The target is an MGMT family protein from Armatimonadota.

Target sequence: MTTNYDGKGLASELYERVAEIPEGYATSYSALGRSLSRPVSGLLVGKWMHRCPSDHPWWRVLAADGSLVVGRKDPMAGHEQRERLEAEGFAFTADGCLIFGERFWEP

Starting nanobody sequence: QVQLVESGGGLVQAGGSLRLSCAASGRTFSINIMAWFRQAPGKEREFVAAVSRSGSTSYADSVKGRFTISRDNAKNTVFLQMNSLKPEDTAVYYCAARPPDPSVGFLGQPIYWGQGTQVTVSS

Backbone model:
């Protein structure tokens, strides 16, 4: 049974998609937005990620260029995101951008 | 509720050192990240340093090489060793923590702040 496609239904769909990101993989806001039953922009996905359940792998979602944009407004969250990604084996450039390599998850 | 209590602030001459401490108490749990922020008069509160339960650290560029953050996980206490202090380091220093709250998303979880401790560096 499909959910209602208003904004609340799409945000819940987003959070379920985030829960599916495997350990050792990461994806972008825009890739997640394209994967929803009604595609939405990466910007809107980023807004909805504010309410992503804290037990979901929120740290595996970042900008397509590898930057951890959460850290621009919230340095504590940015530090936690980097720590969790490094623990999953990701490397970063000198400028602090995640190197996806073959670990980009296309939902 | 989480309560954070800072100590160790004071007056020090430029080039000197201070060590700040912050103990977390109350309704506690898996606090992964603890941090220090500071606020000088007329300026916005700014990040200084953070440390995770695993010991991973990050620092603002303005303090790298001079400040060291550390923590004692058993006592839920975070420390900031401040060396080579400059007048620009004068500020109220705040301890911060963001304990998990499953009723909100990760960016909606409140940051709990200590009362602040004054650090004054004279030239």

All structures and binding effects described here are computed, and none has been measured.

## Design 1: S54->N + A96->V

How does the S54->N + A96->V variant bind compared with the starting nanobody, our first baseline?

Prediction: It binds more weakly. Binder S54 in CDR2 hydrogen-bonds to target E83, whereas asparagine finds no steady partner. Valine in CDR3 packs against target M76, which A96 only grazes. Although other contacts form, binder N32 also loses its bond to E83, and binder I33 leaves target H79 and E80. These losses may outweigh the gains, but neither mutation is tested alone.

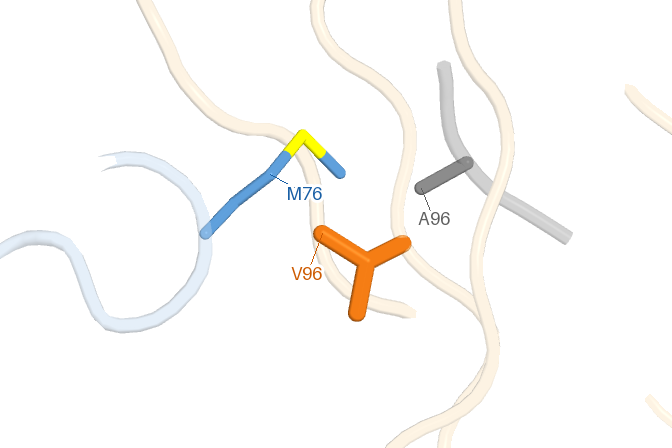
A96->V beside target M76, with the old side chain gray, the new one orange and target residues blue. Only one of the repeated predictions is pictured each time, with dashes for its possible hydrogen bonds; the text counts only contacts that most of the models share.

## Design 2: S58->G + L107->E

Does S58->G + L107->E hurt or help binding?

Prediction: It hurts. Glycine removes the CDR2 hydroxyl that bonds to target H79. In CDR3, glutamate keeps leucine's packing against target H50 and adds a hydrogen bond to it, while binder N32 loses its bond to target E83. The cost could come from the lost bonds or from placing a charge near hydrophobic target V70.

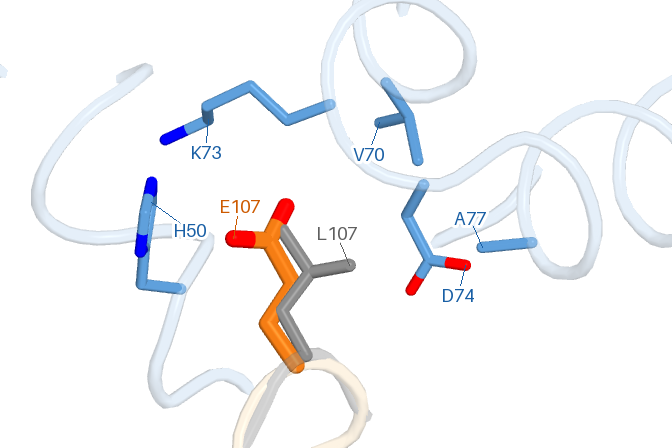
L107->E with target H50, V70, K73, D74 and A77.

## Design 3: L107->M

What outcome should we expect from L107->M?

Prediction: Binding is likely improved. Leucine rests against target H50, and methionine keeps that contact while also reaching target V70. Its longer, flexible side chain plausibly covers more of this nonpolar surface. L107->M joins the baseline.

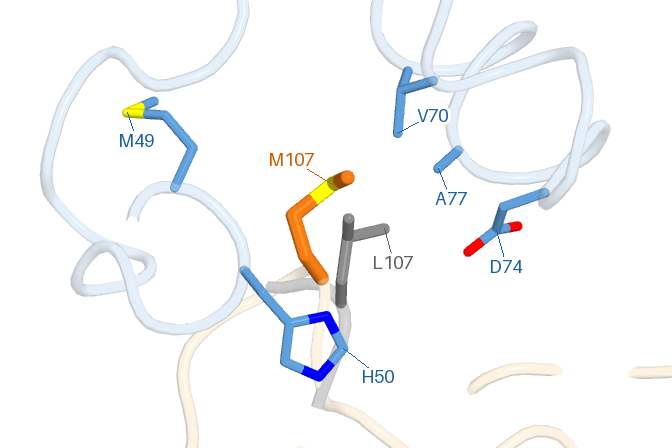
L107->M with target M49, H50, V70, D74 and A77.

## Design 4: I33->V + G108->E

Should we expect I33->V + G108->E to leave binding intact, or change it?

Prediction: It changes for the better. In CDR1, the smaller valine preserves isoleucine's packing against target M76, H79 and E80. In CDR3, glycine's backbone bond to target H50 gives way to a glutamate that lies against target R51 and forms a salt bridge with it. That charge pairing is an appealing explanation, though its effect is not isolated. Both mutations are carried forward.

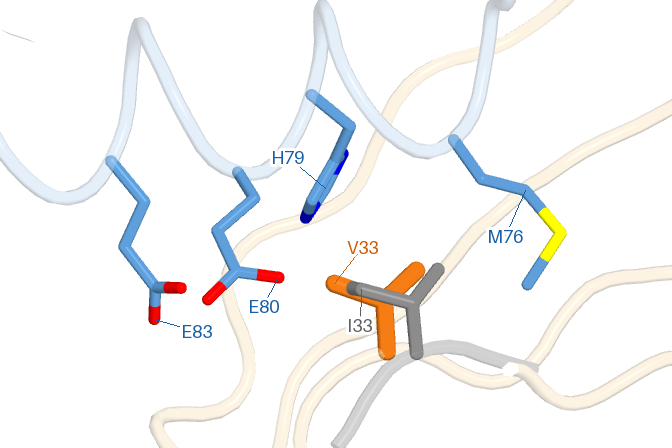
I33->V with target M76, H79, E80 and E83.

## Design 5: N32->H + I111->L

How does N32->H + I111->L fare against the baseline?

Prediction: It fares far worse. Histidine in CDR1 keeps asparagine's hydrogen bond to target E83 and adds packing against target E80. Leucine in CDR3 settles against target M76, which isoleucine only brushes. These contacts do not explain so large a loss.

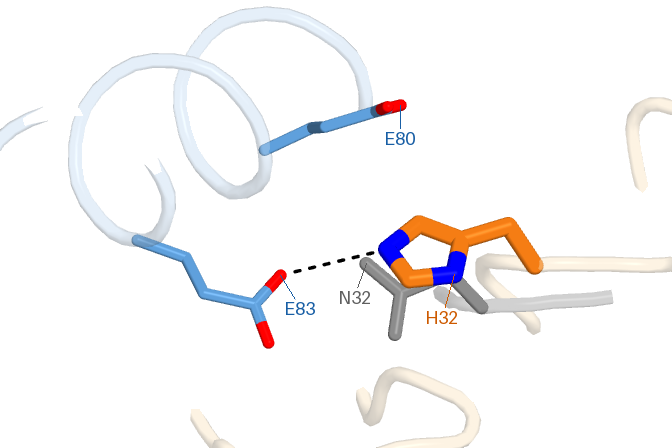
N32->H with target E80 and E83.

## Design 6: F106->L

How does the F106->L variant bind compared with the baseline?

Prediction: It binds about as well. This CDR3 phenylalanine lies against target S54, W58 and A77, with a backbone bond to target C52. Leucine retains the W58 and C52 contacts and adds a backbone bond to target H50, while binder Q109 bonds to target S54. The new bonds may offset the reduced packing. The baseline keeps F106.

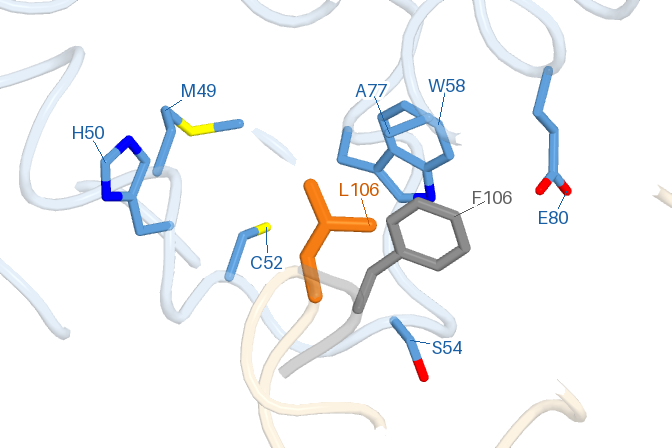
F106->L with target residues including H50, C52, S54, W58 and A77.

## Design 7: A35->W

Does A35->W help binding or hurt it?

Prediction: It hurts greatly. The small CDR1 alanine sits against target M76. Tryptophan keeps that contact and both packs against and bonds to target H79, but its neighbours change partners: binder N32, V33 and F47 lose target E83, M76 and P75, respectively. Despite gains elsewhere, the large ring seems to disrupt an already snug fit.

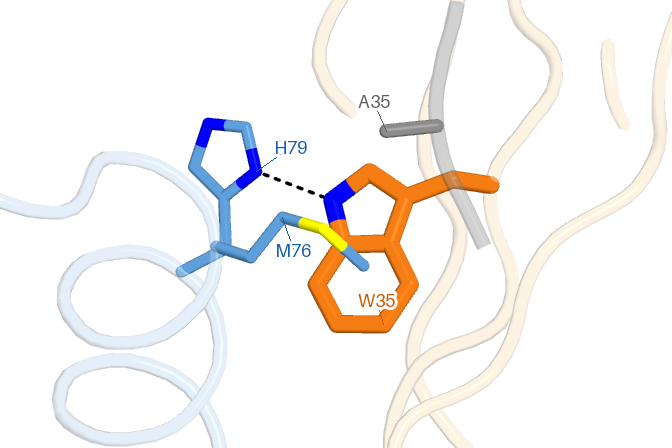
A35->W with target M76 and H79.

## Design 8: I111->F

What is the expected effect of I111->F?

Prediction: Binding is likely impaired. Phenylalanine turns a glancing contact with target M76 into fuller packing, and binder R98 and F106 gain contacts too. Nothing in these gains accounts for the decline, although a rigid ring may be awkward to accommodate here.

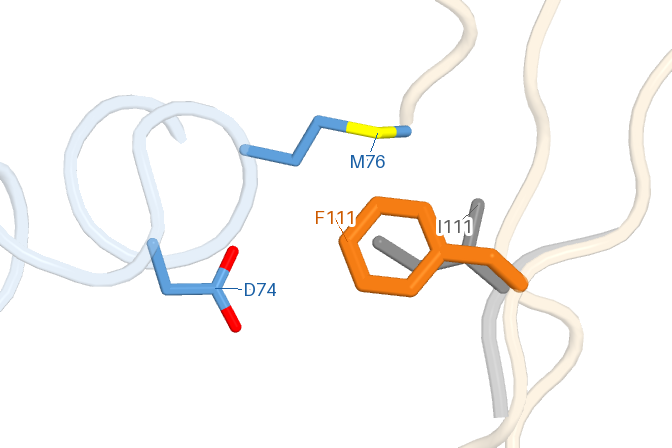
I111->F with target D74 and M76.

## Design 9: M107->L

Does the reversal M107->L change binding, or leave it intact?

Prediction: It leaves binding essentially intact. Leucine now touches both target H50 and V70, as methionine does, whereas in the starting nanobody it packs only against H50. Methionine's earlier advantage therefore seems to depend on the surrounding sequence. The baseline keeps M107.

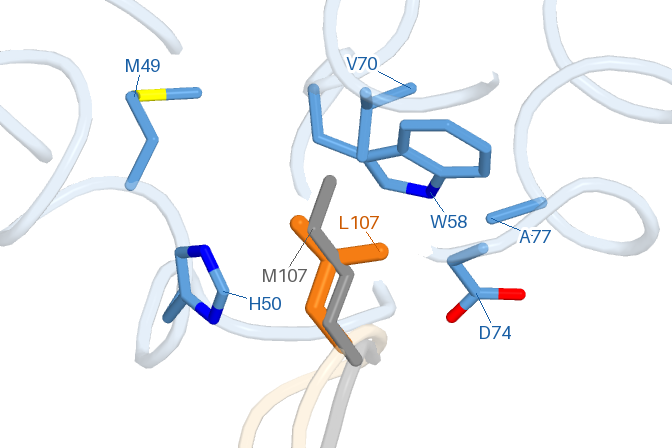
M107->L with target residues including H50, W58 and V70.

## Design 10: P102->F

How does P102->F fare against the baseline?

Prediction: It fares about equally. Both proline and phenylalanine at this CDR3 position merely skim target S54. The larger side chain finds nothing more to hold, which may be why it makes little difference. It is not adopted.

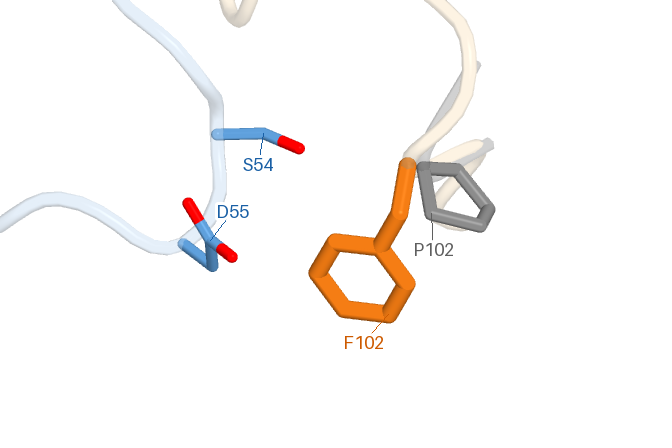
P102->F with target S54 and D55.

## Design 11: F106->W

How tightly does the F106->W variant bind relative to the baseline?

Prediction: It binds much as the baseline does. Tryptophan preserves phenylalanine's contacts, adds packing against target C52 and V70, and hydrogen-bonds to the backbone of target M49. The extra contacts bring no clear predicted benefit, so F106 stays.

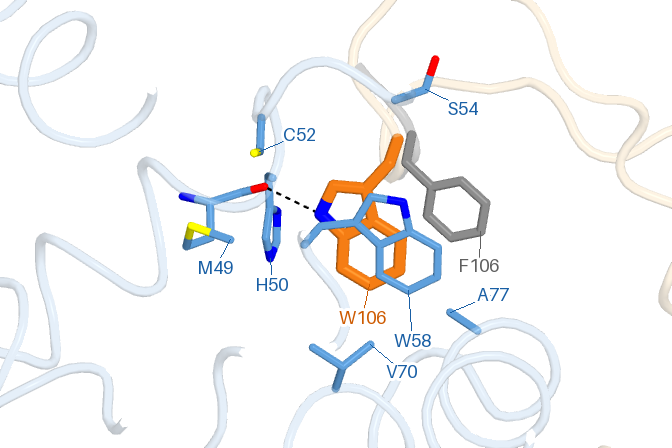
F106->W with target residues including M49, C52, W58 and V70.

## Design 12: F106->E

Is F106->E a help or a hindrance to binding?

Prediction: It is a severe hindrance. Glutamate keeps the backbone bond to target C52 and the contact with target W58, but loses packing against target S54 and A77 and brings a negative charge close to target E80. Leucine gives up the same packing with little effect, so charge repulsion and the cost of burying a carboxylate are the likelier causes.

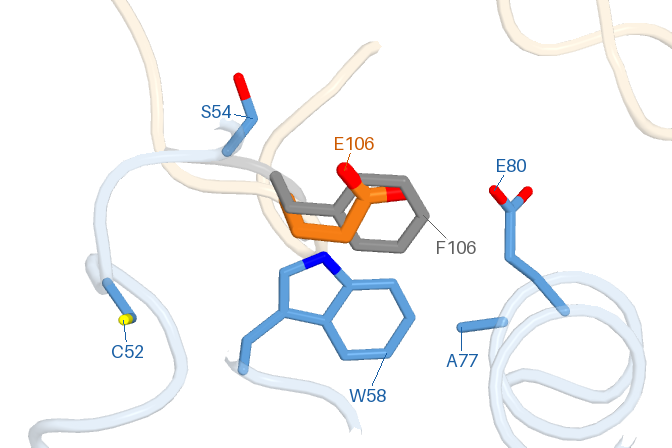
F106->E with target C52, S54, W58, A77 and E80.

## Design 13: N32->Y

What outcome should we expect from N32->Y?

Prediction: Binding is likely much impaired. Tyrosine leans against target E80 but gives up asparagine's hydrogen bond to target E83, and binder M107 loses target V70. The missing bond may matter, yet the histidine double mutant keeps it and also fares far worse. A bulky ring at position 32 could be the shared problem.

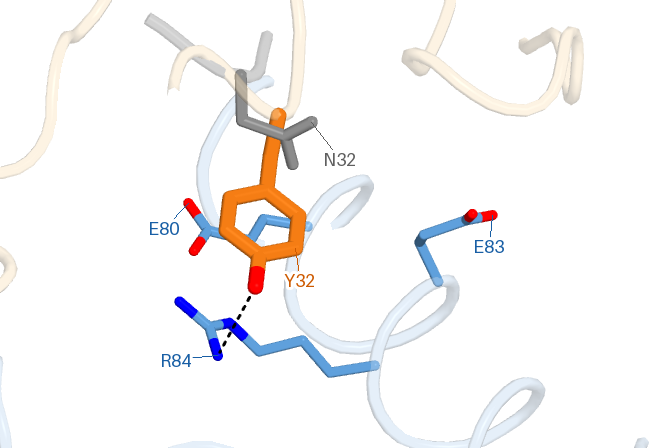
N32->Y with target E80, E83 and R84.

## Design 14: S58->D + G105->S

Should S58->D + G105->S leave binding intact, or change it?

Prediction: Binding stays roughly intact. Aspartate touches target H79 without serine's hydrogen bond. In CDR3, where glycine only grazes target R51 and C52, serine packs against R51 and bonds to the backbone of target H50. Binder N32 gains a bond to target E80, while binder F106 loses its bond to C52. Gains and losses may cancel, and neither mutation is kept.

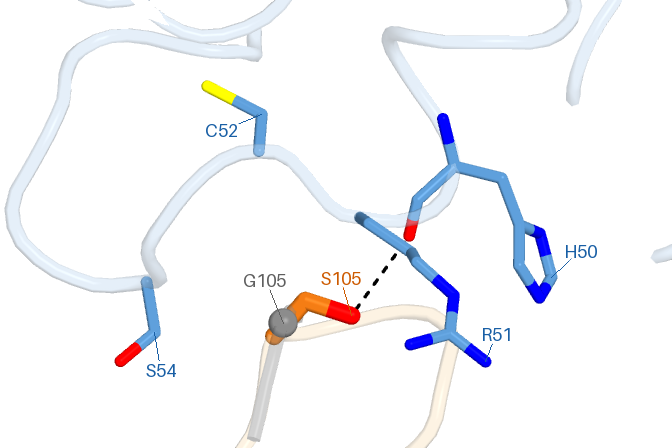
G105->S with target H50, R51, C52 and S54.

## Design 15: M107->F

How does M107->F fare against the baseline?

Prediction: It fares better. Phenylalanine keeps methionine's contacts with target H50 and V70 and extends to target W58 and A77, suggesting that a broad ring suits this largely nonpolar patch. Binder F106 loses its backbone bond to target C52, but binder N32 bonds to target E80 and the backbone of binder V104 bonds to target S54. M107->F joins the baseline.

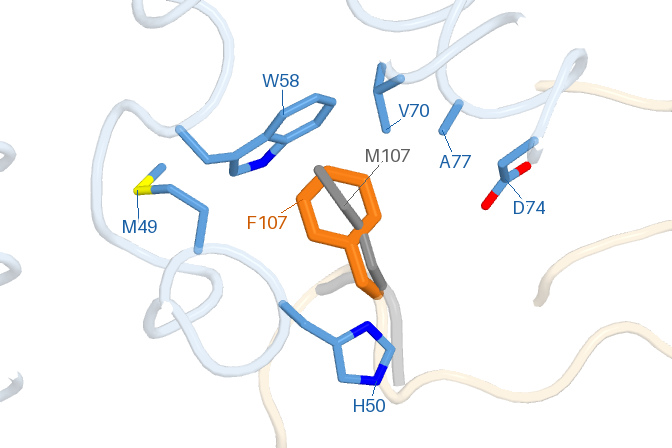
M107->F with target residues including H50, W58, V70 and A77.

## Design 16: G105->P + F107->M

How does the G105->P + F107->M variant bind compared with the baseline?

Prediction: It binds about the same. Methionine holds target H50, W58 and V70 but loses A77, while proline packs against target R51 and C52, on a stretch that glycine scarcely meets. Proline may make up for the missing ring, though it is never tested alone. The baseline is unchanged.

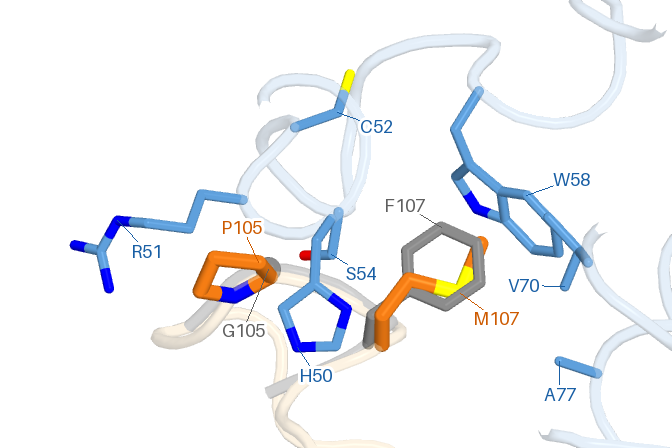
G105->P + F107->M with target residues including H50, R51, C52, W58 and V70.

## Design 17: Q109->R

Does Q109->R hurt or help binding?

Prediction: It hurts. This CDR3 glutamine lightly touches target S54, and arginine makes equally faint contact with target E80, forming no salt bridge despite the opposite charges. Binder F106 regains its backbone bond to target C52, but binder N32 loses its bond to E80, which may contribute to the decline.

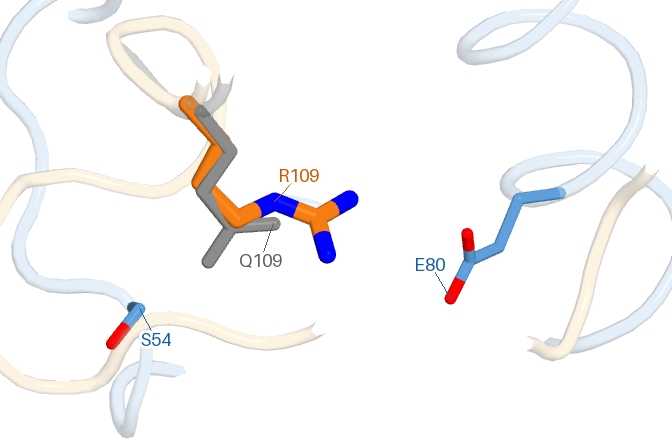
Q109->R with target S54 and E80.

## Design 18: I111->W

What is the expected effect of I111->W?

Prediction: Binding is likely much impaired. In this baseline, isoleucine packs against target M76. The tryptophan variant cannot be placed reliably on the target, so there are no trustworthy contacts to compare. Excess bulk is one possibility, in keeping with I111->F.

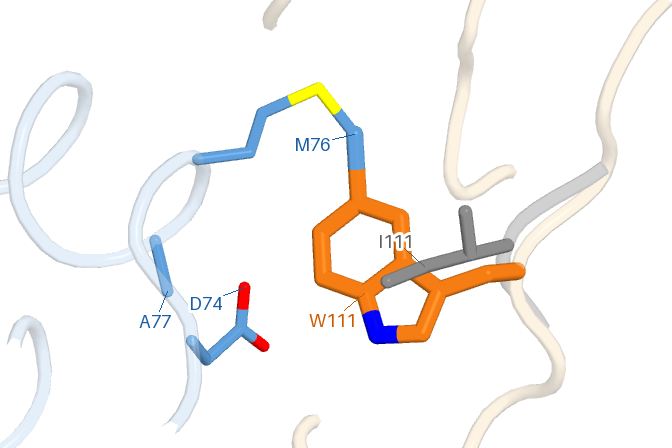
I111->W with target D74, M76 and A77.

## The resulting nanobody

The best overall is design 15, which carries I33->V + L107->F + G108->E relative to the start. It is predicted to bind far better than the starting nanobody, and its interface is modelled with confidence.

Final sequence: QVQLVESGGGLVQAGGSLRLSCAASGRTFSINVMAWFRQAPGKEREFVAAVSRSGSTSYADSVKGRFTISRDNAKNTVFLQMNSLKPEDTAVYYCAARPPDPSVGFFEQPIYWGQGTQVTVSS

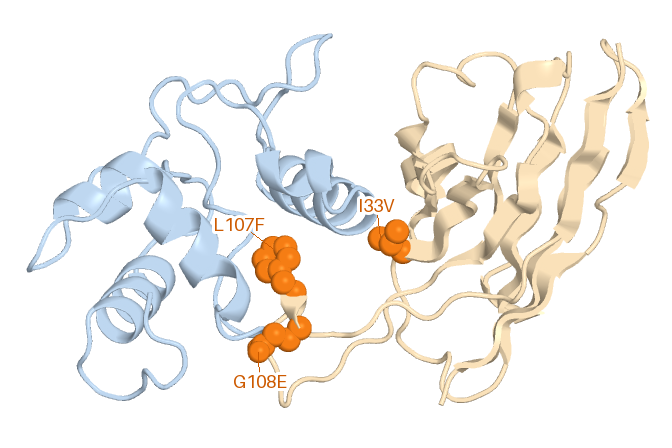
The final complex, with the target pale blue, the binder pale orange and side chains that differ from the start as orange spheres.

## What does this target want from a binder?

In CDR3, the predictions favor hydrophobic side chains over target H50, W58, V70 and A77. Phenylalanine is preferred at binder position 107, while 106 accepts phenylalanine, leucine or tryptophan. Charges suit places where they have a partner, as binder E108 does in target R51 and binder R98 in target D74.

Along the target helix from P75 to E83, the favored design uses mostly compact residues. Binder V33, A35, A96 and I111 surround target M76 together with framework F37, while binder F47 meets target P75 and binder A50 meets target H79. Small polar residues supply the hydrogen bonds: binder N32, S52 and S54 to target E83, N32 also to target E80, and binder S58 and the S56 backbone to H79.

The predictions argue against large rings at binder positions 32, 35 and 111, a negative charge at 106 and arginine at 109. They also discourage judging a mutation by its added contacts alone, since a side chain can touch more of the target while predicted binding stays level or falls.